The target is ribosome-binding factor A.

Target sequence: MTMPTKSFHRTDRVSAQVRRDLGTIVHAAVRDHGLPSVSVSDVEISRDLAHAKVFVTALQQERSAEAVKGLKEIAGQLRTQLARAMKLRHVPELHFHYDDSVDRGERIDNLLRDLDDIGPEAAPDAQDAEPR

Starting binder sequence: NRILIMLIKITYKYYDFRIQQAYYEYLDNGGSDPEKYREEVRDIYIQYADSLRRLIRYFERNQ

In silico complex, binder last:
């Protein structure tokens, strides 16, 4: 059994804290700016802690591009709110991306339920499914 | 099985998304109906467990 390193755990803790605080901030911001509703699905922070990739999923999938564009336009405002929430002078720069793995998860779930309704031989090839 | 693990991960993301949306809907209603929120979350977890069982069963049958 190998021991985990403390450097790796520090980055994970920062990412988890950013995801929690940013989830609430983003939810309020889309409501206040008339943007489509989104959820923060993941946050990946660079090793130097200067940049955060923020993955979002729109409730209405057809409005994903609108949501990401709007969040990009207010990213500086959201960064300032995050800094206040975390009581830090400096937080990572926020870069918003659409997370299509939630859409893929919904599609796989529907296919599995349809297979139970019509039989196992109609099952799609799982090798074609790929998370991103 | 790497493919199975990847499908489990994207299934988790879908159900996590649904849980987040249930929570925000509850907050947007002022926290006025915690029983509805609890029941919705319970139903989502039941569906998630069911989806994982279907996924694993599919891979067991097709090996």
């Amino acid at each position: 059994m190998t021991m985990p390193t403390k450097s790796f755990h520090r980055t994970d803790r920062v990412s988890a804290q950013v995801r929690r605080d940013l989830g609430t901030i983003v939810h309020a911001a889309v409501r206040d700016h008339g943007l489509p509703s989104v959820s923060v699905s993941d946050v990946e922070i660079s090793r130097d802690l200067a940049h955060a990739k923020v993955f979002v999923t729109a409730l209405q999938q057809e409005r994903s591009a609108e949501a990401v564009k709007g969040l990009k336009e207010i990213a500086g405002q959201l960064r300032t709110q995050l800094a206040r929430a975390m009581k830090l002078r400096h937080v990572p720069e926020l870069h918003f991306h659409y997370d299509d793995s939630v859409d893929r998860g919904e599609r796989i779930d529907n296919l599995l339920r349809d297979l139970d309704d019509i039989g196992p031989e109609a099952a799609p090839d799982a090798q074609d499914a790929e998370p991103r | 099985n790497r493919i199975l693990i990847m499908l489990i991960k994207i299934t988790y993301k879908y159900y996590d998304f649904r849980i987040q949306q249930a929570y925000y809907e509850y907050l947007d209603n002022g926290g006025s109906d915690p029983e509805k929120y609890r029941e919705e979350v319970r139903d989502i977890y039941i569906q998630y467990a069911d989806s994982l069982r279907r996924l694993i069963r599919y891979f067991e049958r097709n090996q």

All structures and outcomes described here are computed predictions, plausible but not verified by measurement.

What happens when F17G replaces a phenylalanine in the binder's first helix with glycine? Predicted binding is greatly reduced, and the starting design stays. F17 rests against the target's S39, T57, L59 and V102, whereas the glycine variant cannot be placed reliably on the target. Removing the ring probably leaves this patch uncovered, and glycine may also loosen the helix.

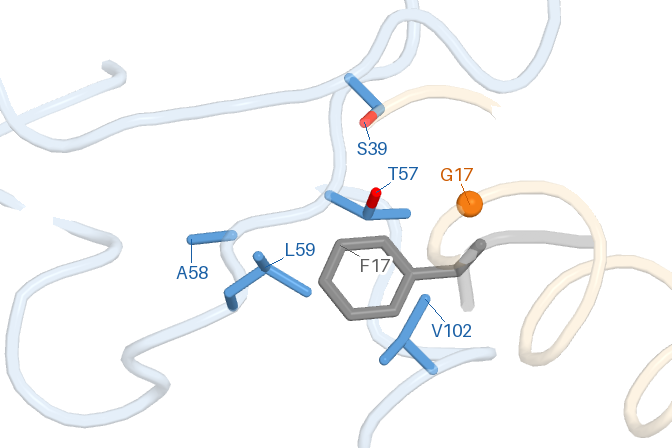
F17G beside target S39, T57, L59 and V102, with the old side chain in gray, the new in orange and the target's residues in blue. Here and below, any dashes link polar atoms that lie close in one sampled model; the text counts only contacts that most of the models share.

How does the binder fare with Y15K and D28N together, both in the first helix? The modelled interface deteriorates sharply, and neither is kept. In the starting design, Y15 hydrogen bonds to the target's D109 and R113, while D28 hydrogen bonds to target H27 and forms a salt bridge with R31. The variant finds no convincing fit. Lysine may repel R113, and neutral asparagine cannot form a salt bridge, so either mutation could be responsible.

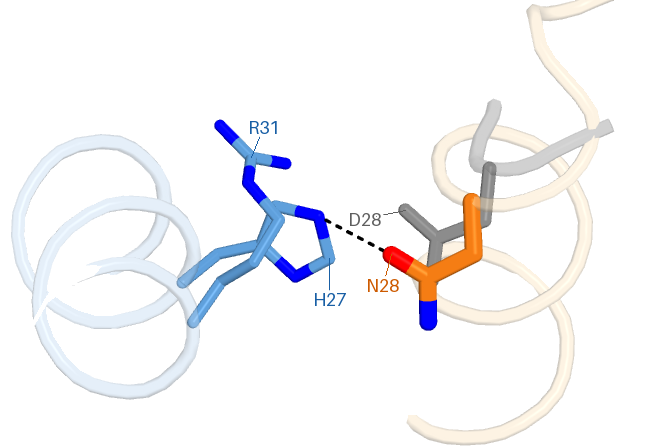
D28N with the target's H27 and R31.

What about I3L, near the beginning of the first helix? Computed binding is essentially unchanged, so the starting design remains the best so far. Neither isoleucine nor leucine keeps up a contact with the target here, which is probably why exchanging these similar side chains matters so little.

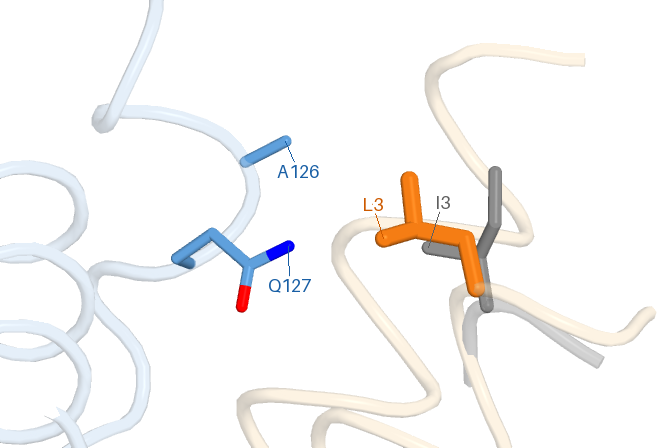
I3L, shown with target A126 and Q127.

Suppose Q47N shortens an amide side chain in the second helix: which way does the prediction go? The modelled interaction gets stronger, and this becomes the best design so far. Both glutamine and asparagine hydrogen bond to the target's R113 through their backbone, so that contact does not explain the gain. The binder does shift on the target, perhaps into a more comfortable fit.

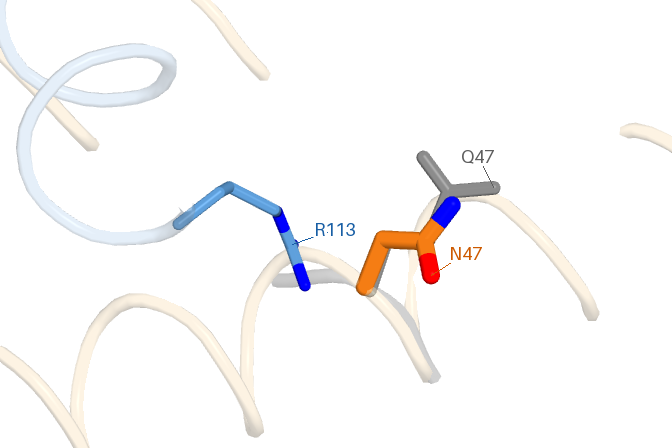
Q47N next to target R113.

With N47 in place, what does Y15W do? Computed binding goes down, and tyrosine stays. Tryptophan still lies against the target's D109, but the hydrogen bonds to D109 and R113 disappear. An aromatic ring alone seems insufficient here. The tyrosine hydroxyl can both donate and accept hydrogen bonds, which suits neighbors of opposite charge.

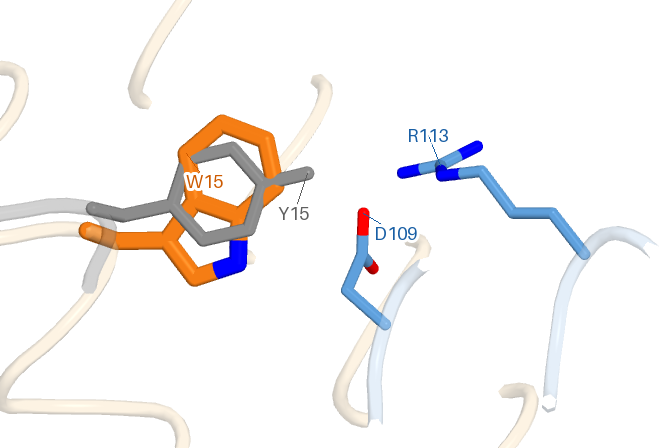
Y15W alongside target D109 and R113.

What follows from putting a glutamate in each helix, with I10E and R54E? The calculation strongly disfavors the pair, and both are dropped. In the best design so far, I10 leans on the target's R104. Binder R54 touches target L112 and forms a salt bridge with D116, although it also sits near the like-charged R113. No dependable arrangement emerges for the variant. Repulsion from D116 and the loss of a nonpolar side chain at position 10 are both plausible causes, and this design cannot separate them.

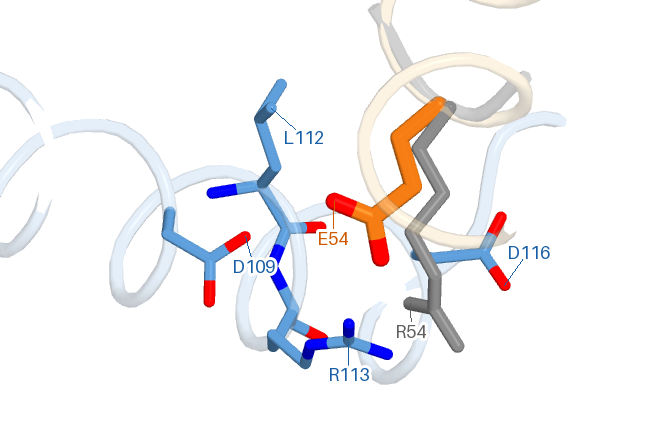
R54E, with the variant laid onto the earlier design's pose near target D109, L112, R113 and D116.

Does it matter if Y24F removes a hydroxyl from the first helix while L55A trims a side chain in the second? Predicted binding stays about the same, and the mutations are not carried forward. F24 loses tyrosine's hydrogen bond to the backbone of target G23, but still lies against G23 and H27 and also meets T24. A55, like leucine, reaches target L112. Elsewhere, binder K13 loses its salt bridge with target D99. The retained and added packing may offset these losses.

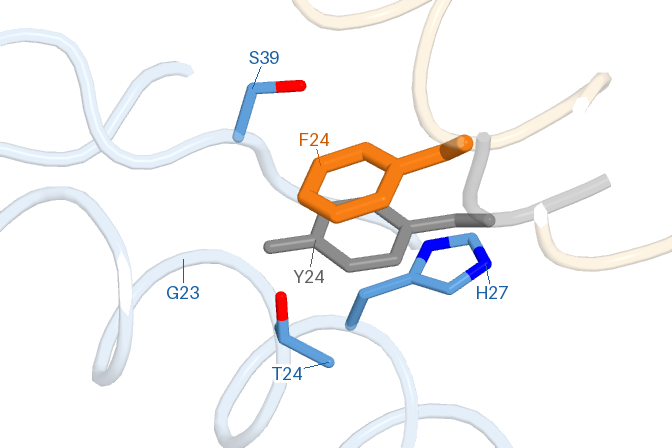
Y24F among target G23, T24, H27 and S39.

What is the effect of K9Y in the first helix together with R61I near the end of the second? The modelled interface improves, and both join N47 in the best design so far. Position 9 has no lasting target contact before or after. R61 only grazes the target's P120, and I61 has no regular partner. Binder R57 does gain a contact with target I118, so the benefit may be indirect, but neither mutation can be credited alone.

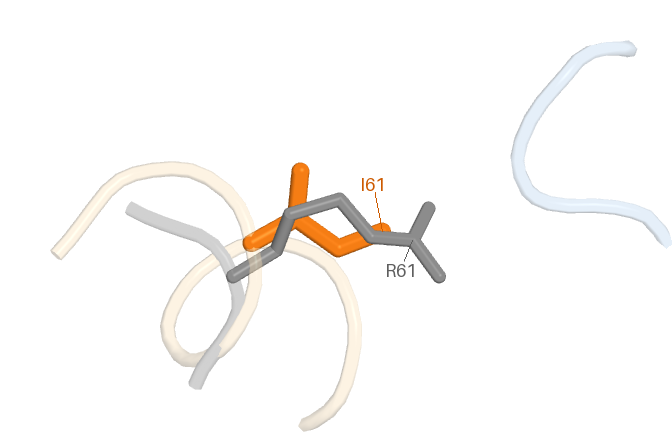
R61I, with the old binder laid onto the new pose and no target residue close enough to be drawn.

How does the second helix take S51Q, which swaps one polar side chain for a longer one? Computed binding goes down steeply, and serine is retained. S51 hydrogen bonds to the target's D109 and R113, the same pair that binder Y15 engages. With glutamine, the binder's placement becomes uncertain. Glutamine can make hydrogen bonds too, but it is probably too long to make them in this space.

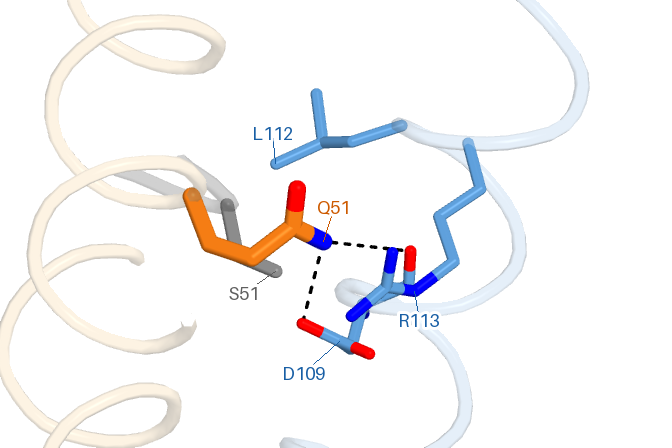
S51Q near target D109, L112 and R113.

And S51V, with a compact nonpolar side chain at the same place? The modelled interaction gets much weaker, so serine stays again. Valine touches the target's L112 but cannot reproduce serine's hydrogen bonds. Binder Y15, N47 and D50 also lose their polar links to target R113, and a salt bridge gained between binder R54 and target D116 does not compensate. Taken together, the two substitutions suggest that position 51 needs to be both small and polar.

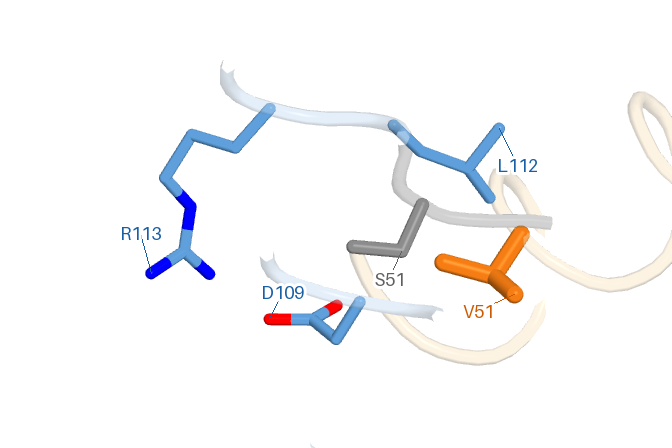
S51V with target D109, L112 and R113.

Back in the first helix, what comes of Y14E? It is heavily disfavored by the calculation and is discarded. Y14 lies across the target's G105, E106 and D109, whereas the glutamate variant has no well-defined position. The mutation removes a broad ring that can cover the helix surface at a glycine, and it probably brings a negative charge too close to two acidic residues.

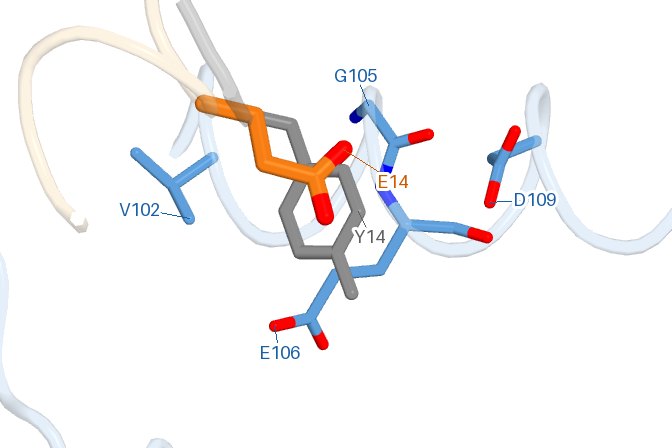
Y14E beside target V102, G105, E106 and D109.

Then what does the opposite charge, Y14R, do? Predicted binding is reduced, though less severely, and tyrosine keeps its place. Arginine preserves the old contacts, reaches target V102 and forms salt bridges with E106 and D109. The binder shifts and gains other contacts, including a salt bridge from its R18 to target E106. However, its L7 leaves target I108, and its I10 leaves target R104 and G105. The new charge pairs apparently do not repay the packing lost.

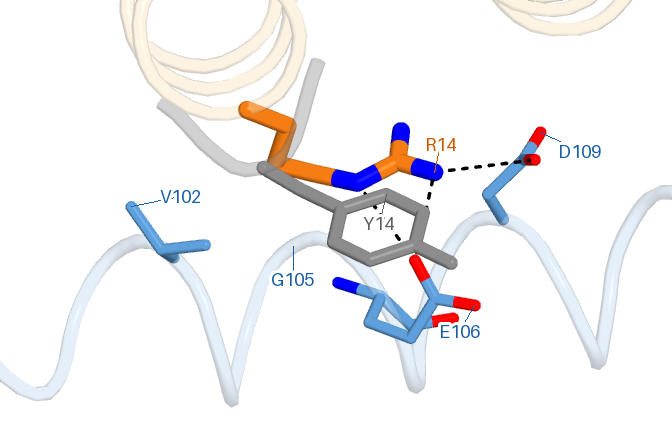
Y14R beside target V102, G105, E106 and D109.

What if K13F in the first helix is combined with R57E in the second? The modelled interface deteriorates badly, and the best design so far stands. There, K13 forms a salt bridge with the target's D99 and runs along S101 and V102, while R57 touches target I118. The variant has no trustworthy placement. Phenylalanine cannot pair with D99, and glutamate may be unwelcome near target D116, but their effects are entangled.

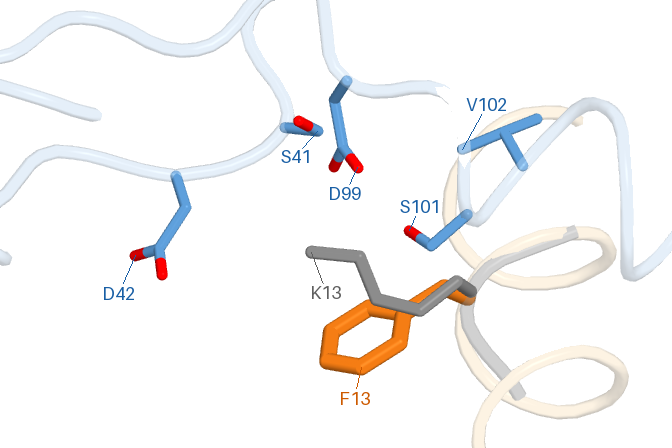
K13F, with the variant laid onto the earlier design's pose near target D42, D99, S101 and V102.

How does K13L behave on its own, with R57 left intact? Computed binding again goes far down, and lysine is kept. The model cannot settle on a bound arrangement. Leucine could in principle mimic lysine's hydrocarbon stem against target S101 and V102, but it has no charge for D99. That points to a need for lysine's reach and charged tip, although the Y24F and L55A design lost this salt bridge without an overall penalty.

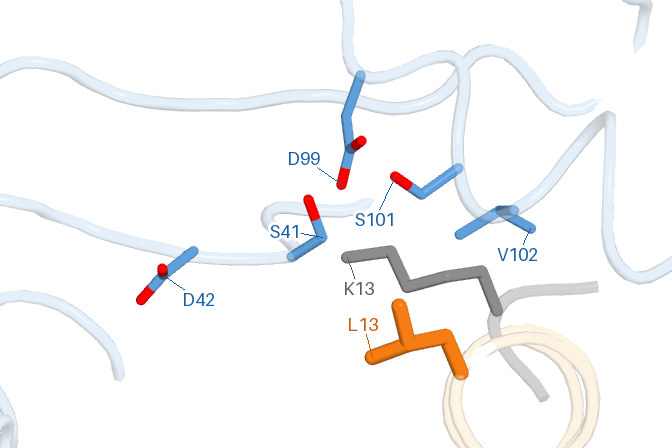
K13L with target S41, D42, D99, S101 and V102.

What does Y58I change, toward the end of the second helix? The modelled interaction is about as strong as before, and the mutation is not adopted. Isoleucine meets the target's L115 and I118 just as tyrosine does, and binder I10 picks up a contact with target I108. These nonpolar neighbors of position 58 seem content with either a ring or a branched chain.

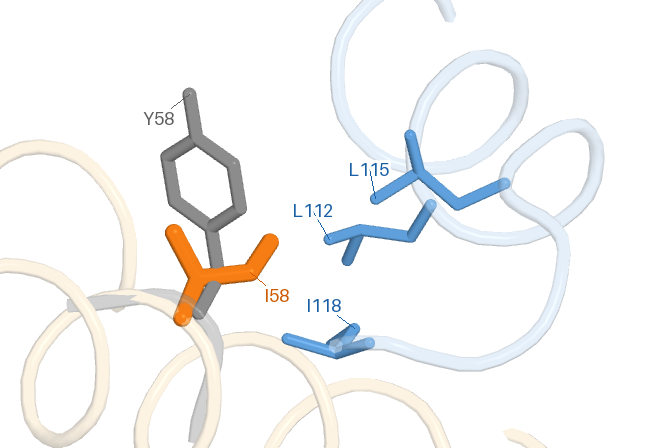
Y58I near target L112, L115 and I118.

And the reverse exchange in the first helix, I10Y? Predicted binding is improved, making this the best design so far. Isoleucine touches the target's S101, R104 and G105. Tyrosine keeps S101 and R104, trades G105 for I108 and adds a hydrogen bond to R104. Its longer reach and polar tip probably suit this partly polar surface, enough to outweigh the lost contact between binder R57 and target I118.

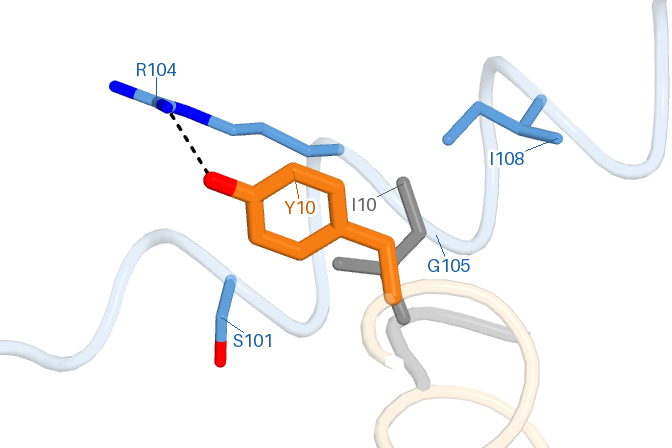
I10Y among target S101, R104, G105 and I108.

With Y10 carried forward, how do two aromatic swaps, F17W and Y58F, turn out? The modelled interaction gets weaker, and both are set aside. W17 stays against target T57, L59 and V102 and now hydrogen bonds to S39, while F58 keeps the contact with target L115. However, binder K13 loses touch with target V102, and binder Q20 loses its hydrogen bond to the backbone of target V40. The larger ring may disturb its neighbors, though this design does not isolate it.

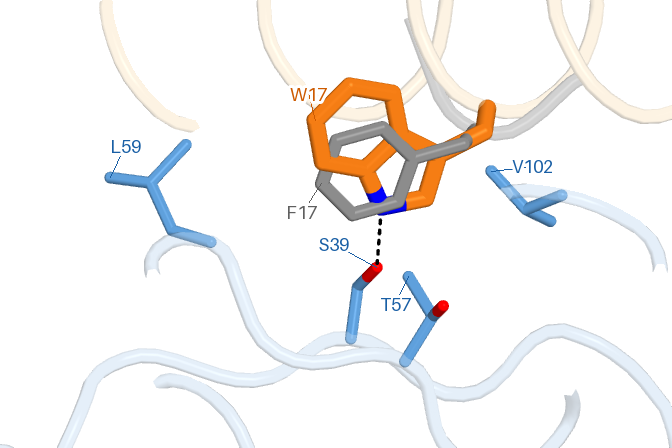
F17W with target S39, T57, L59 and V102.

What happens when L7A and T11I move bulk one turn along the first helix? Computed binding holds roughly level, and the best design so far is retained. L7 rests on the target's I108, which alanine only brushes. Conversely, T11 just skims target G105 and I108, while isoleucine sits firmly against I108. One contact may be replacing the other. Binder Q20 again loses its bond to target V40, so that loss need not be decisive.

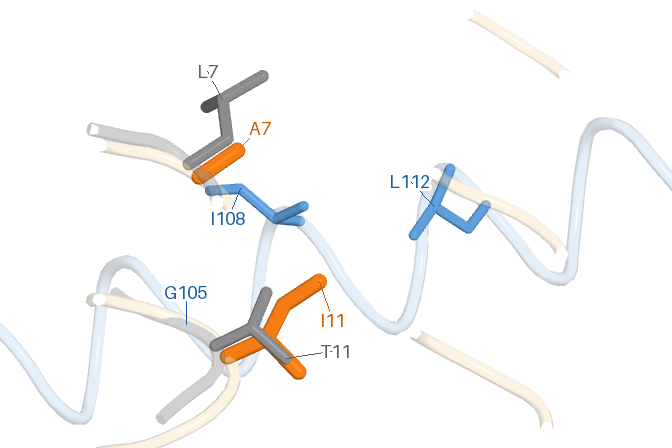
T11I and L7A near target G105, I108 and L112.

What if T11I is instead paired with Y58F, leaving L7 in place? The calculation shows no clear preference, and neither mutation is kept. I11 again meets the target's I108, but the binder shifts, and F58 no longer holds tyrosine's contact with target L115. A gain and a loss may cancel, or both may be minor. The tolerance of Y58F here hints that F17W caused the earlier decline.

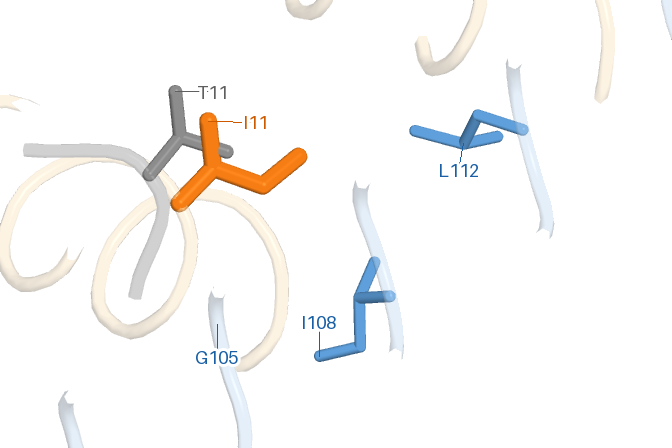
T11I with target G105, I108 and L112.

The best design overall carries K9Y, I10Y, Q47N and R61I. Its predicted binding is far better than that of the starting design, and its interface is modelled with confidence.

Final binder sequence: NRILIMLIYYTYKYYDFRIQQAYYEYLDNGGSDPEKYREEVRDIYINYADSLRRLIRYFEINQ

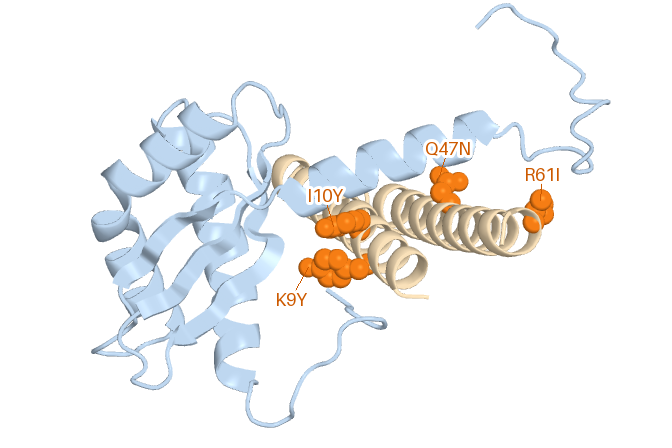
The whole final complex, with the target in pale blue, the binder in pale orange and the side chains that differ from the start as orange spheres.

So what does this target want from a binder? Along the binder's first helix, the predictions favor aromatic residues matched to their surroundings: phenylalanine at 17 for the patch around target L59 and V102, tyrosine at 14 over target G105, and tyrosine at 10 to reach target I108 and hydrogen bond to R104. They also favor lysine at 13, facing target D99. Binder D16, Q21 and D28 add polar links to target R19, S39 and R31 respectively, though none was changed alone.

Around the target's D109 and R113, the predictions favor a closely fitted polar network, with tyrosine at binder position 15 and a small serine at 51, supported by D50 and the backbone of N47. The nonpolar contacts of binder positions 7, 55 and 58 appear more forgiving, as does the choice between tyrosine and phenylalanine at 24. The calculations argue against stripping the ring from 17, putting either charge at 14, replacing lysine with a nonpolar residue at 13, or giving up the hydroxyls at 15 and 51. They favor adding contacts where the existing fit can largely be preserved.